The target was large ribosomal subunit protein uL14 from Saccharolobus solfataricus: MSEKIQVLGSRKGLTPALQHYSVVNVADNSGGKEAMIIGVYGYRGVLRRVPFANIADMVMVSIKKGTPEVRKQKFRAVIVRQRMPYRRPDGTWISFEDNAVVIINPDGTPKGTEVRGPIAREAAERWPKIASLATLVV

The starting antibody Fv, with its heavy (HC) and light (LC) chains each numbered sequentially, was: VH: QVQLVQSGAEVKKPGASVKVSCKASGYTFDWNFMHWVRQAPGQGLEWMGRILQRLGIPKYAPRLQDRVTMTRDTSTSTVYMELSSLRSEDTAVYYCARLNDESPDAYWGQGTTVTVSS VL: DVVMTQSPLSLPVTLGQPASISCKSSQSLELRDGTSSLHWFQQRPGQSPRRLIYKASERDSGVPDRFSGSGSGTDFTLKISRVEAEDVGVYYCMQQFSIRPTFGQGTRLEIK

Every structure and every effect on binding described here came from computation rather than experiment.

Swapping in LC T35M was predicted to leave the antibody an equally good binder. This CDR-L1 position made no lasting contact with the target as either threonine or methionine, so the longer side chain apparently added nothing. The starting design remained the incumbent.

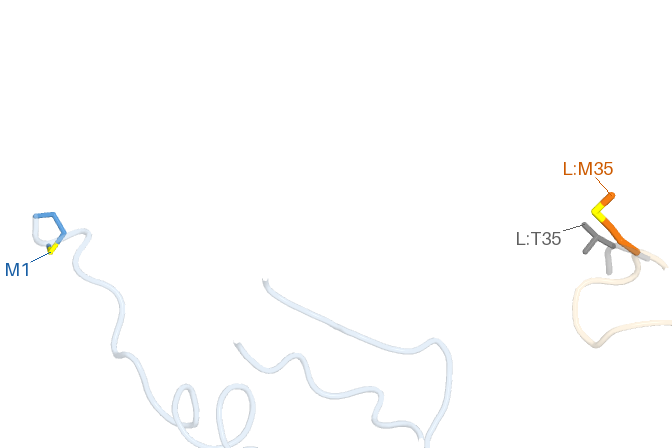
LC T35M near target Met1, with the old side chain in gray, the new one in orange and the target in blue. Only one of the repeated predictions is pictured each time, with dashes for its possible hydrogen bonds; a bond that most other predictions lack is treated as absent in the text.

Once HC R50Q and LC D33W were made, the modelled interaction was preserved. In CDR-H2, HC Arg50 had hydrogen-bonded to the backbone of target Ala134, which glutamine only grazed. In CDR-L1, LC Trp33 lay against target Arg81, Glu97, Asp98 and Pro118, where aspartate had lacked a stable partner. The pose shifted: among other changes, HC Arg54 gained a salt bridge to target Glu125 and HC Leu55 lost its packing. Gains and losses may have cancelled, and neither swap was kept.

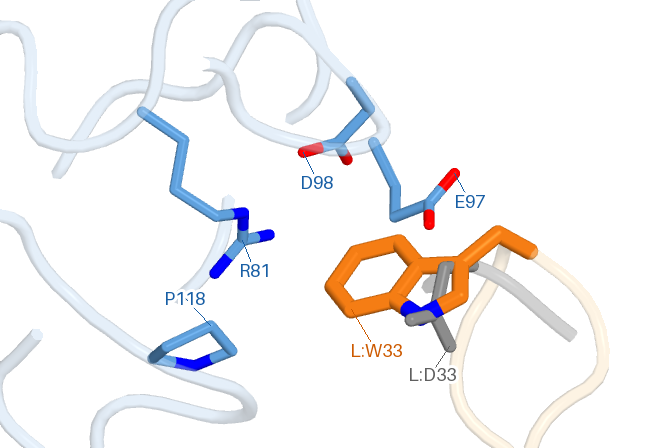
LC D33W with target Arg81, Glu97, Asp98 and Pro118, the old binder overlaid on the new pose.

The LC I99V mutation boosted predicted affinity. In CDR-L3, valine packed against target Glu114 and Leu133 just as isoleucine had, so the contacts did not explain the gain. A branched side chain one carbon smaller may simply have fitted more comfortably. This variant became the incumbent.

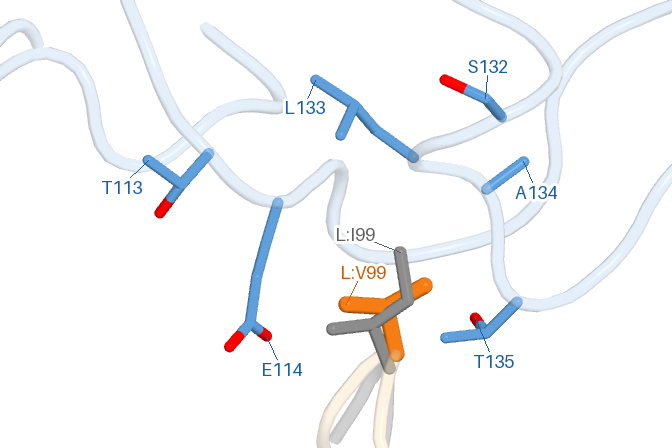
LC I99V among target Thr113, Glu114 and Ser132 to Thr135.

Swapping in HC T28N and HC I57V left predicted binding about level. HC position 28, in CDR-H1, had no steady partner before or after. In CDR-H2, HC Ile57 had covered target Pro128 and Ser132, while the shorter valine reached only the serine. The incumbent stayed.

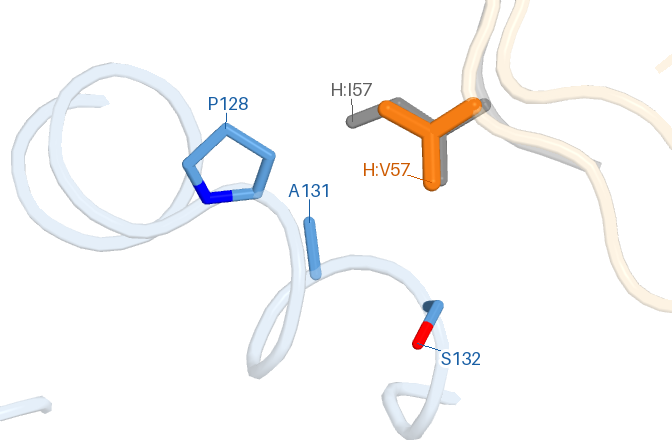
HC I57V beside target Pro128, Ala131 and Ser132.

Once HC T28N was made alone, the modelled interaction was undermined. Neither side chain engaged the target, so the cost was presumably indirect. HC Leu55 lost its contact with target Glu125, and LC Asp33 came near the like-charged target Glu97, although LC Arg32 gained packing against target Asn25. HC I57V may have masked the penalty in the previous variant. The swap was dropped.

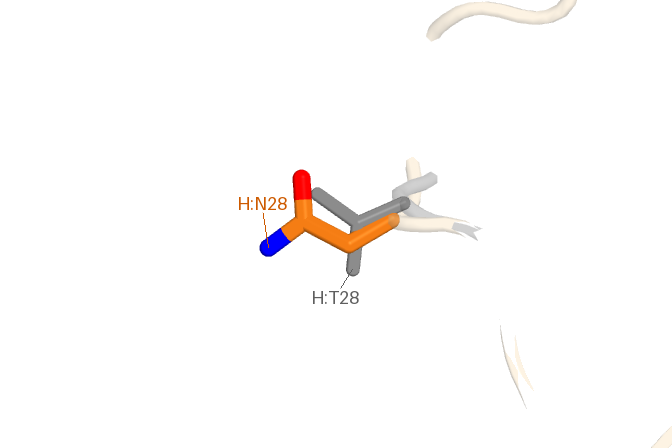
HC T28N, with no target residue near enough to be drawn.

The HC W31Y mutation spared predicted affinity. Like tryptophan, tyrosine at this CDR-H1 position rested on target Arg121, Glu125 and Val137, and it added a hydrogen bond to the glutamate. Either aromatic ring seemed able to cover the patch, with the new bond bringing no net benefit. The incumbent kept tryptophan.

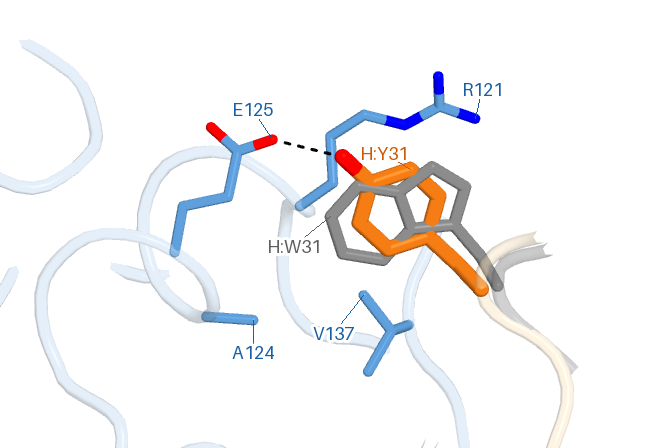
HC W31Y against target Arg121, Ala124, Glu125 and Val137.

Swapping in HC P58T and HC D101P gave a stronger predicted binder. HC position 58, in CDR-H2, only brushed target Ser132 either way. In CDR-H3, HC Pro101 packed against target Leu136, where aspartate had made no stable contact, and HC Phe33 gained contacts with target Leu136 and Val137. LC Arg32 traded its salt bridge with target Asp98 for packing against target Asn25. A nonpolar ring plausibly suited the leucine better than a carboxylate, but neither swap was tested alone. Both entered the incumbent.

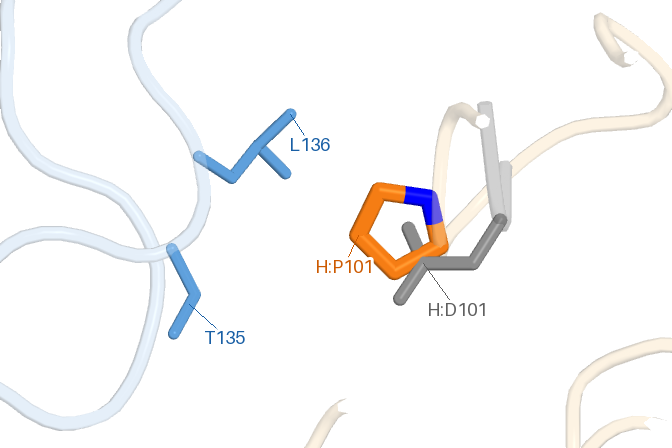
HC D101P next to target Thr135 and Leu136.

Once LC R32L was made, the computed interaction held at the incumbent's level. In CDR-L1, LC Arg32 had leaned on target Asn25 while sitting near the positive charge of target Arg81. Leucine kept the packing without the like-charge pairing, and LC Leu31 picked up target Arg116. These changes brought no clear advantage, and arginine stayed.

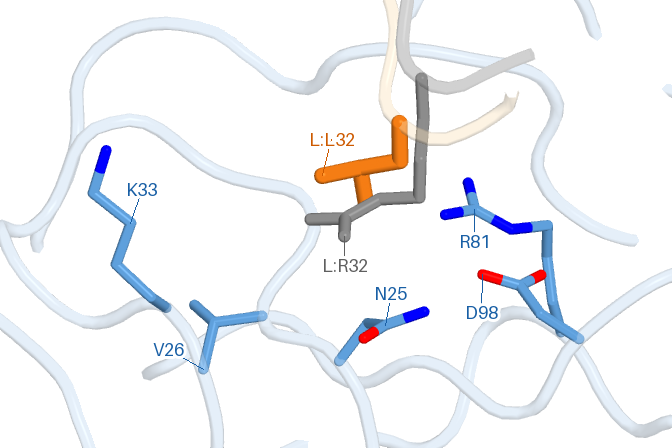
LC R32L with target Asn25, Lys33, Arg81 and Asp98.

The LC R32T mutation left predicted affinity intact. Threonine gave up the packing against target Asn25 and only skimmed target Arg81 and Asp98. Elsewhere, HC Glu102 reached target Met1 and Ser2, LC Leu31 met target Arg116, and HC Leu55 lost target Ala124. With three such different side chains performing alike, LC position 32 appeared to contribute little. The incumbent was unchanged.

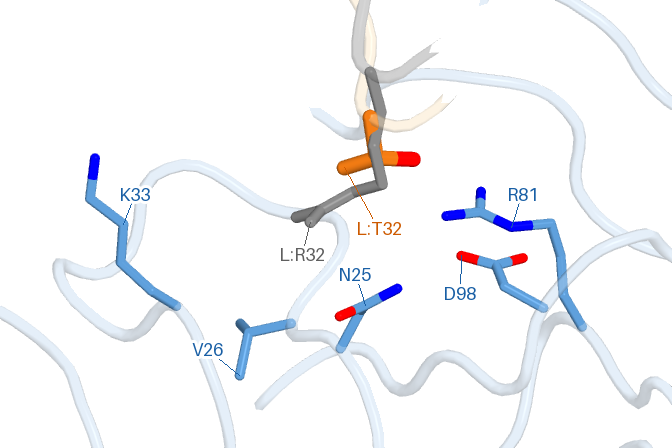
LC R32T with target Asn25, Lys33, Arg81 and Asp98.

Swapping in HC P101H was predicted to leave the antibody a weaker binder. Histidine retained proline's contact with target Leu136 and added target Thr135, while LC Arg32 gained a hydrogen bond to target Asn25. The contacts therefore did not account for the decline. Proline's rigidity may have held CDR-H3 in a useful shape, or its nonpolar ring may have matched the leucine better. Proline was retained.

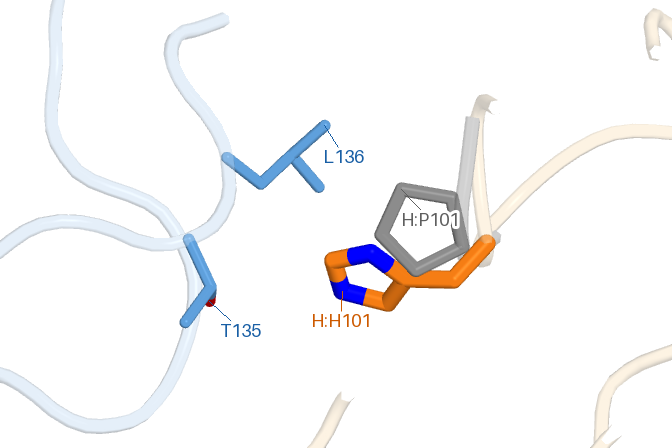
HC P101H next to target Thr135 and Leu136.

Once HC W31Y and HC M34L were made, both in CDR-H1, the modelled interaction was about as strong as before. HC Tyr31 again covered the same patch as tryptophan and hydrogen-bonded to target Glu125, while HC position 34 made no lasting contact in either form. LC Arg32 bonded to target Asn25 and regained its salt bridge with target Asp98, without evident benefit. Neither swap was carried forward.

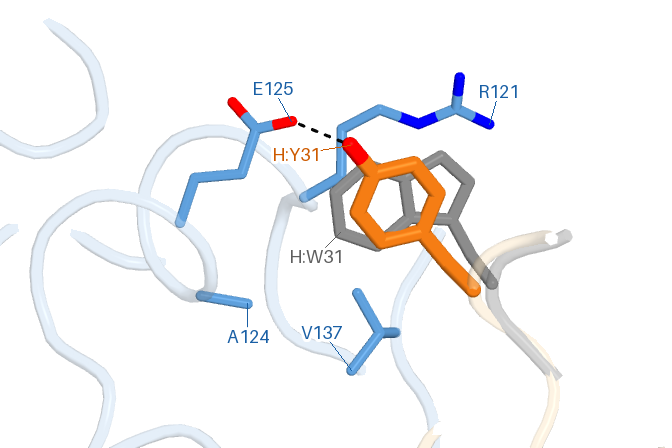
HC W31Y against target Arg121, Ala124, Glu125 and Val137.

The HC L55Y mutation compromised predicted affinity. In CDR-H2, HC Leu55 had sat against Ala124 and Glu125 on a target helix. Tyrosine packed against the glutamate and hydrogen-bonded to it, but ceded the alanine to HC Trp31, and HC Leu52 lost target Val137. The larger ring probably disturbed neighbouring packing by more than the bond repaid. The incumbent kept leucine.

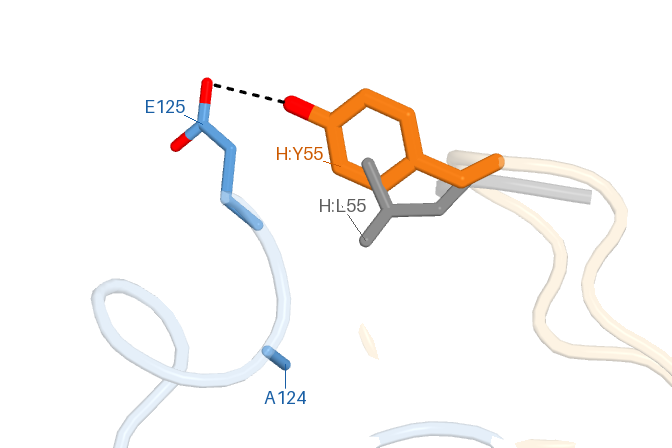
HC L55Y beside target Ala124 and Glu125.

Swapping in HC F33Y produced a weaker binder in the prediction. HC Phe33, in CDR-H1, had lain along the target loop from Ala134 to Val137. Tyrosine hydrogen-bonded to the backbone of target Ala131 and Ala134 but no longer packed against the latter, and HC Leu52 again lost target Val137. Fitting a hydroxyl into this snug site, and stripping it of water, may have cost more than the bonds returned. Phenylalanine stayed.

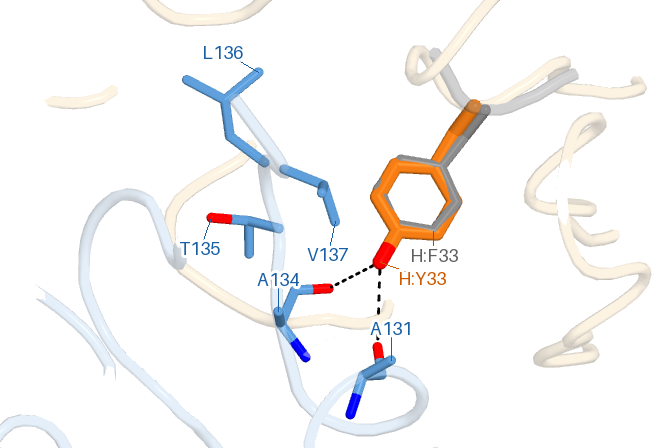
HC F33Y with target Ala131 and Ala134 to Val137.

Once HC R50Q was made alone, the computed interaction was weakened. In the incumbent, HC Arg50 hydrogen-bonded to the backbone of target Ser132 and Ala134, whereas glutamine scarcely reached the alanine. HC Phe33 also lost target Leu136, and LC Val99 lost its packing and backbone hydrogen bond with target Glu114. The long arginine thus seemed to anchor the surrounding interface. LC D33W may have compensated in the earlier pairing, though the background and pose differed. Arginine was kept.

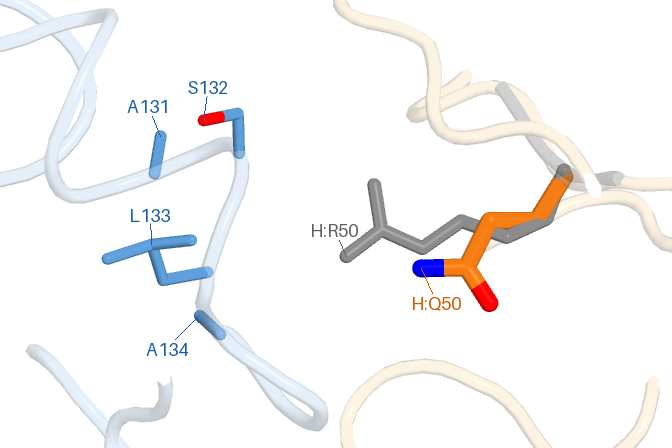
HC R50Q facing target Ala131 to Ala134.

The LC D33N mutation slightly boosted predicted affinity. LC Asp33 had no steady partner, while asparagine hydrogen-bonded to target Glu97. A neutral amide can donate a bond to a carboxylate that aspartate would repel, which probably explained the small gain. This variant became the incumbent.

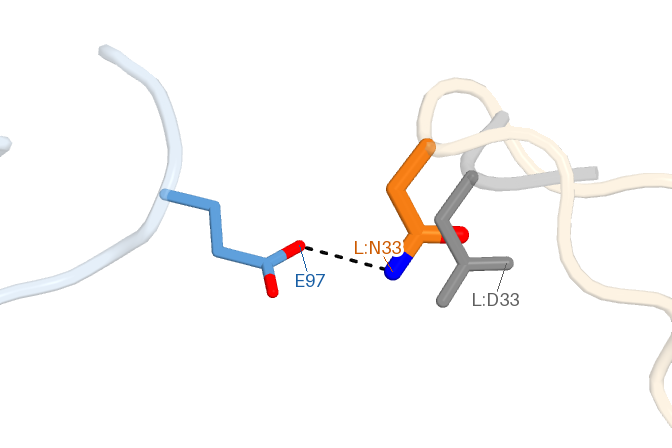
LC D33N beside target Glu97.

The best design overall combined HC P58T, HC D101P, LC D33N and LC I99V. Its interface was modelled with confidence, and it was predicted to bind far better than the start.

Its sequence was: VH: QVQLVQSGAEVKKPGASVKVSCKASGYTFDWNFMHWVRQAPGQGLEWMGRILQRLGITKYAPRLQDRVTMTRDTSTSTVYMELSSLRSEDTAVYYCARLNPESPDAYWGQGTTVTVSS VL: DVVMTQSPLSLPVTLGQPASISCKSSQSLELRNGTSSLHWFQQRPGQSPRRLIYKASERDSGVPDRFSGSGSGTDFTLKISRVEAEDVGVYYCMQQFSVRPTFGQGTRLEIK

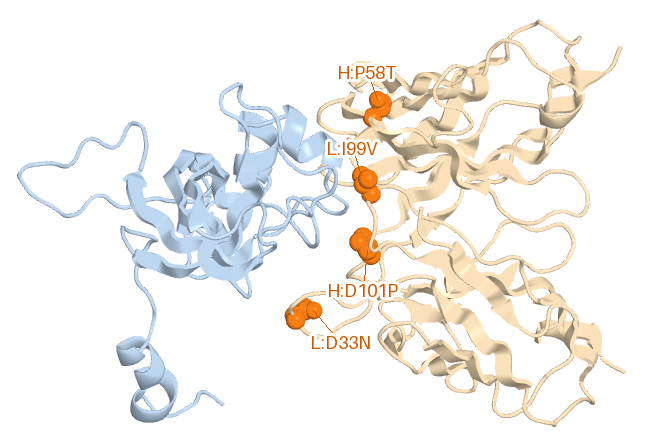
The final complex, with the target in pale blue, the binder in pale orange and side chains that differ from the start as orange spheres.

Overall, the predictions favored close, mostly nonpolar packing along the target stretch from Ser132 to Val137, anchored by hydrogen bonds from HC Arg50 to its backbone. That meant phenylalanine at HC 33, proline at HC 101 (introduced together with HC Thr58) and a compact valine at LC 99, supported by HC Leu52 and HC Ile57. Around target Arg121 to Glu125, they accepted tryptophan or tyrosine at HC 31 and preferred leucine to tyrosine at HC 55. Near the acidic target Glu97 they leaned toward a neutral hydrogen-bond donor at LC 33, while LC 32 tolerated varied chemistry.

They disfavored tyrosine at HC 33 or HC 55, histidine at HC 101 and, as lone swaps, glutamine at HC 50 and asparagine at HC 28. Extra hydrogen bonds did not improve predicted binding when they came at the expense of existing packing.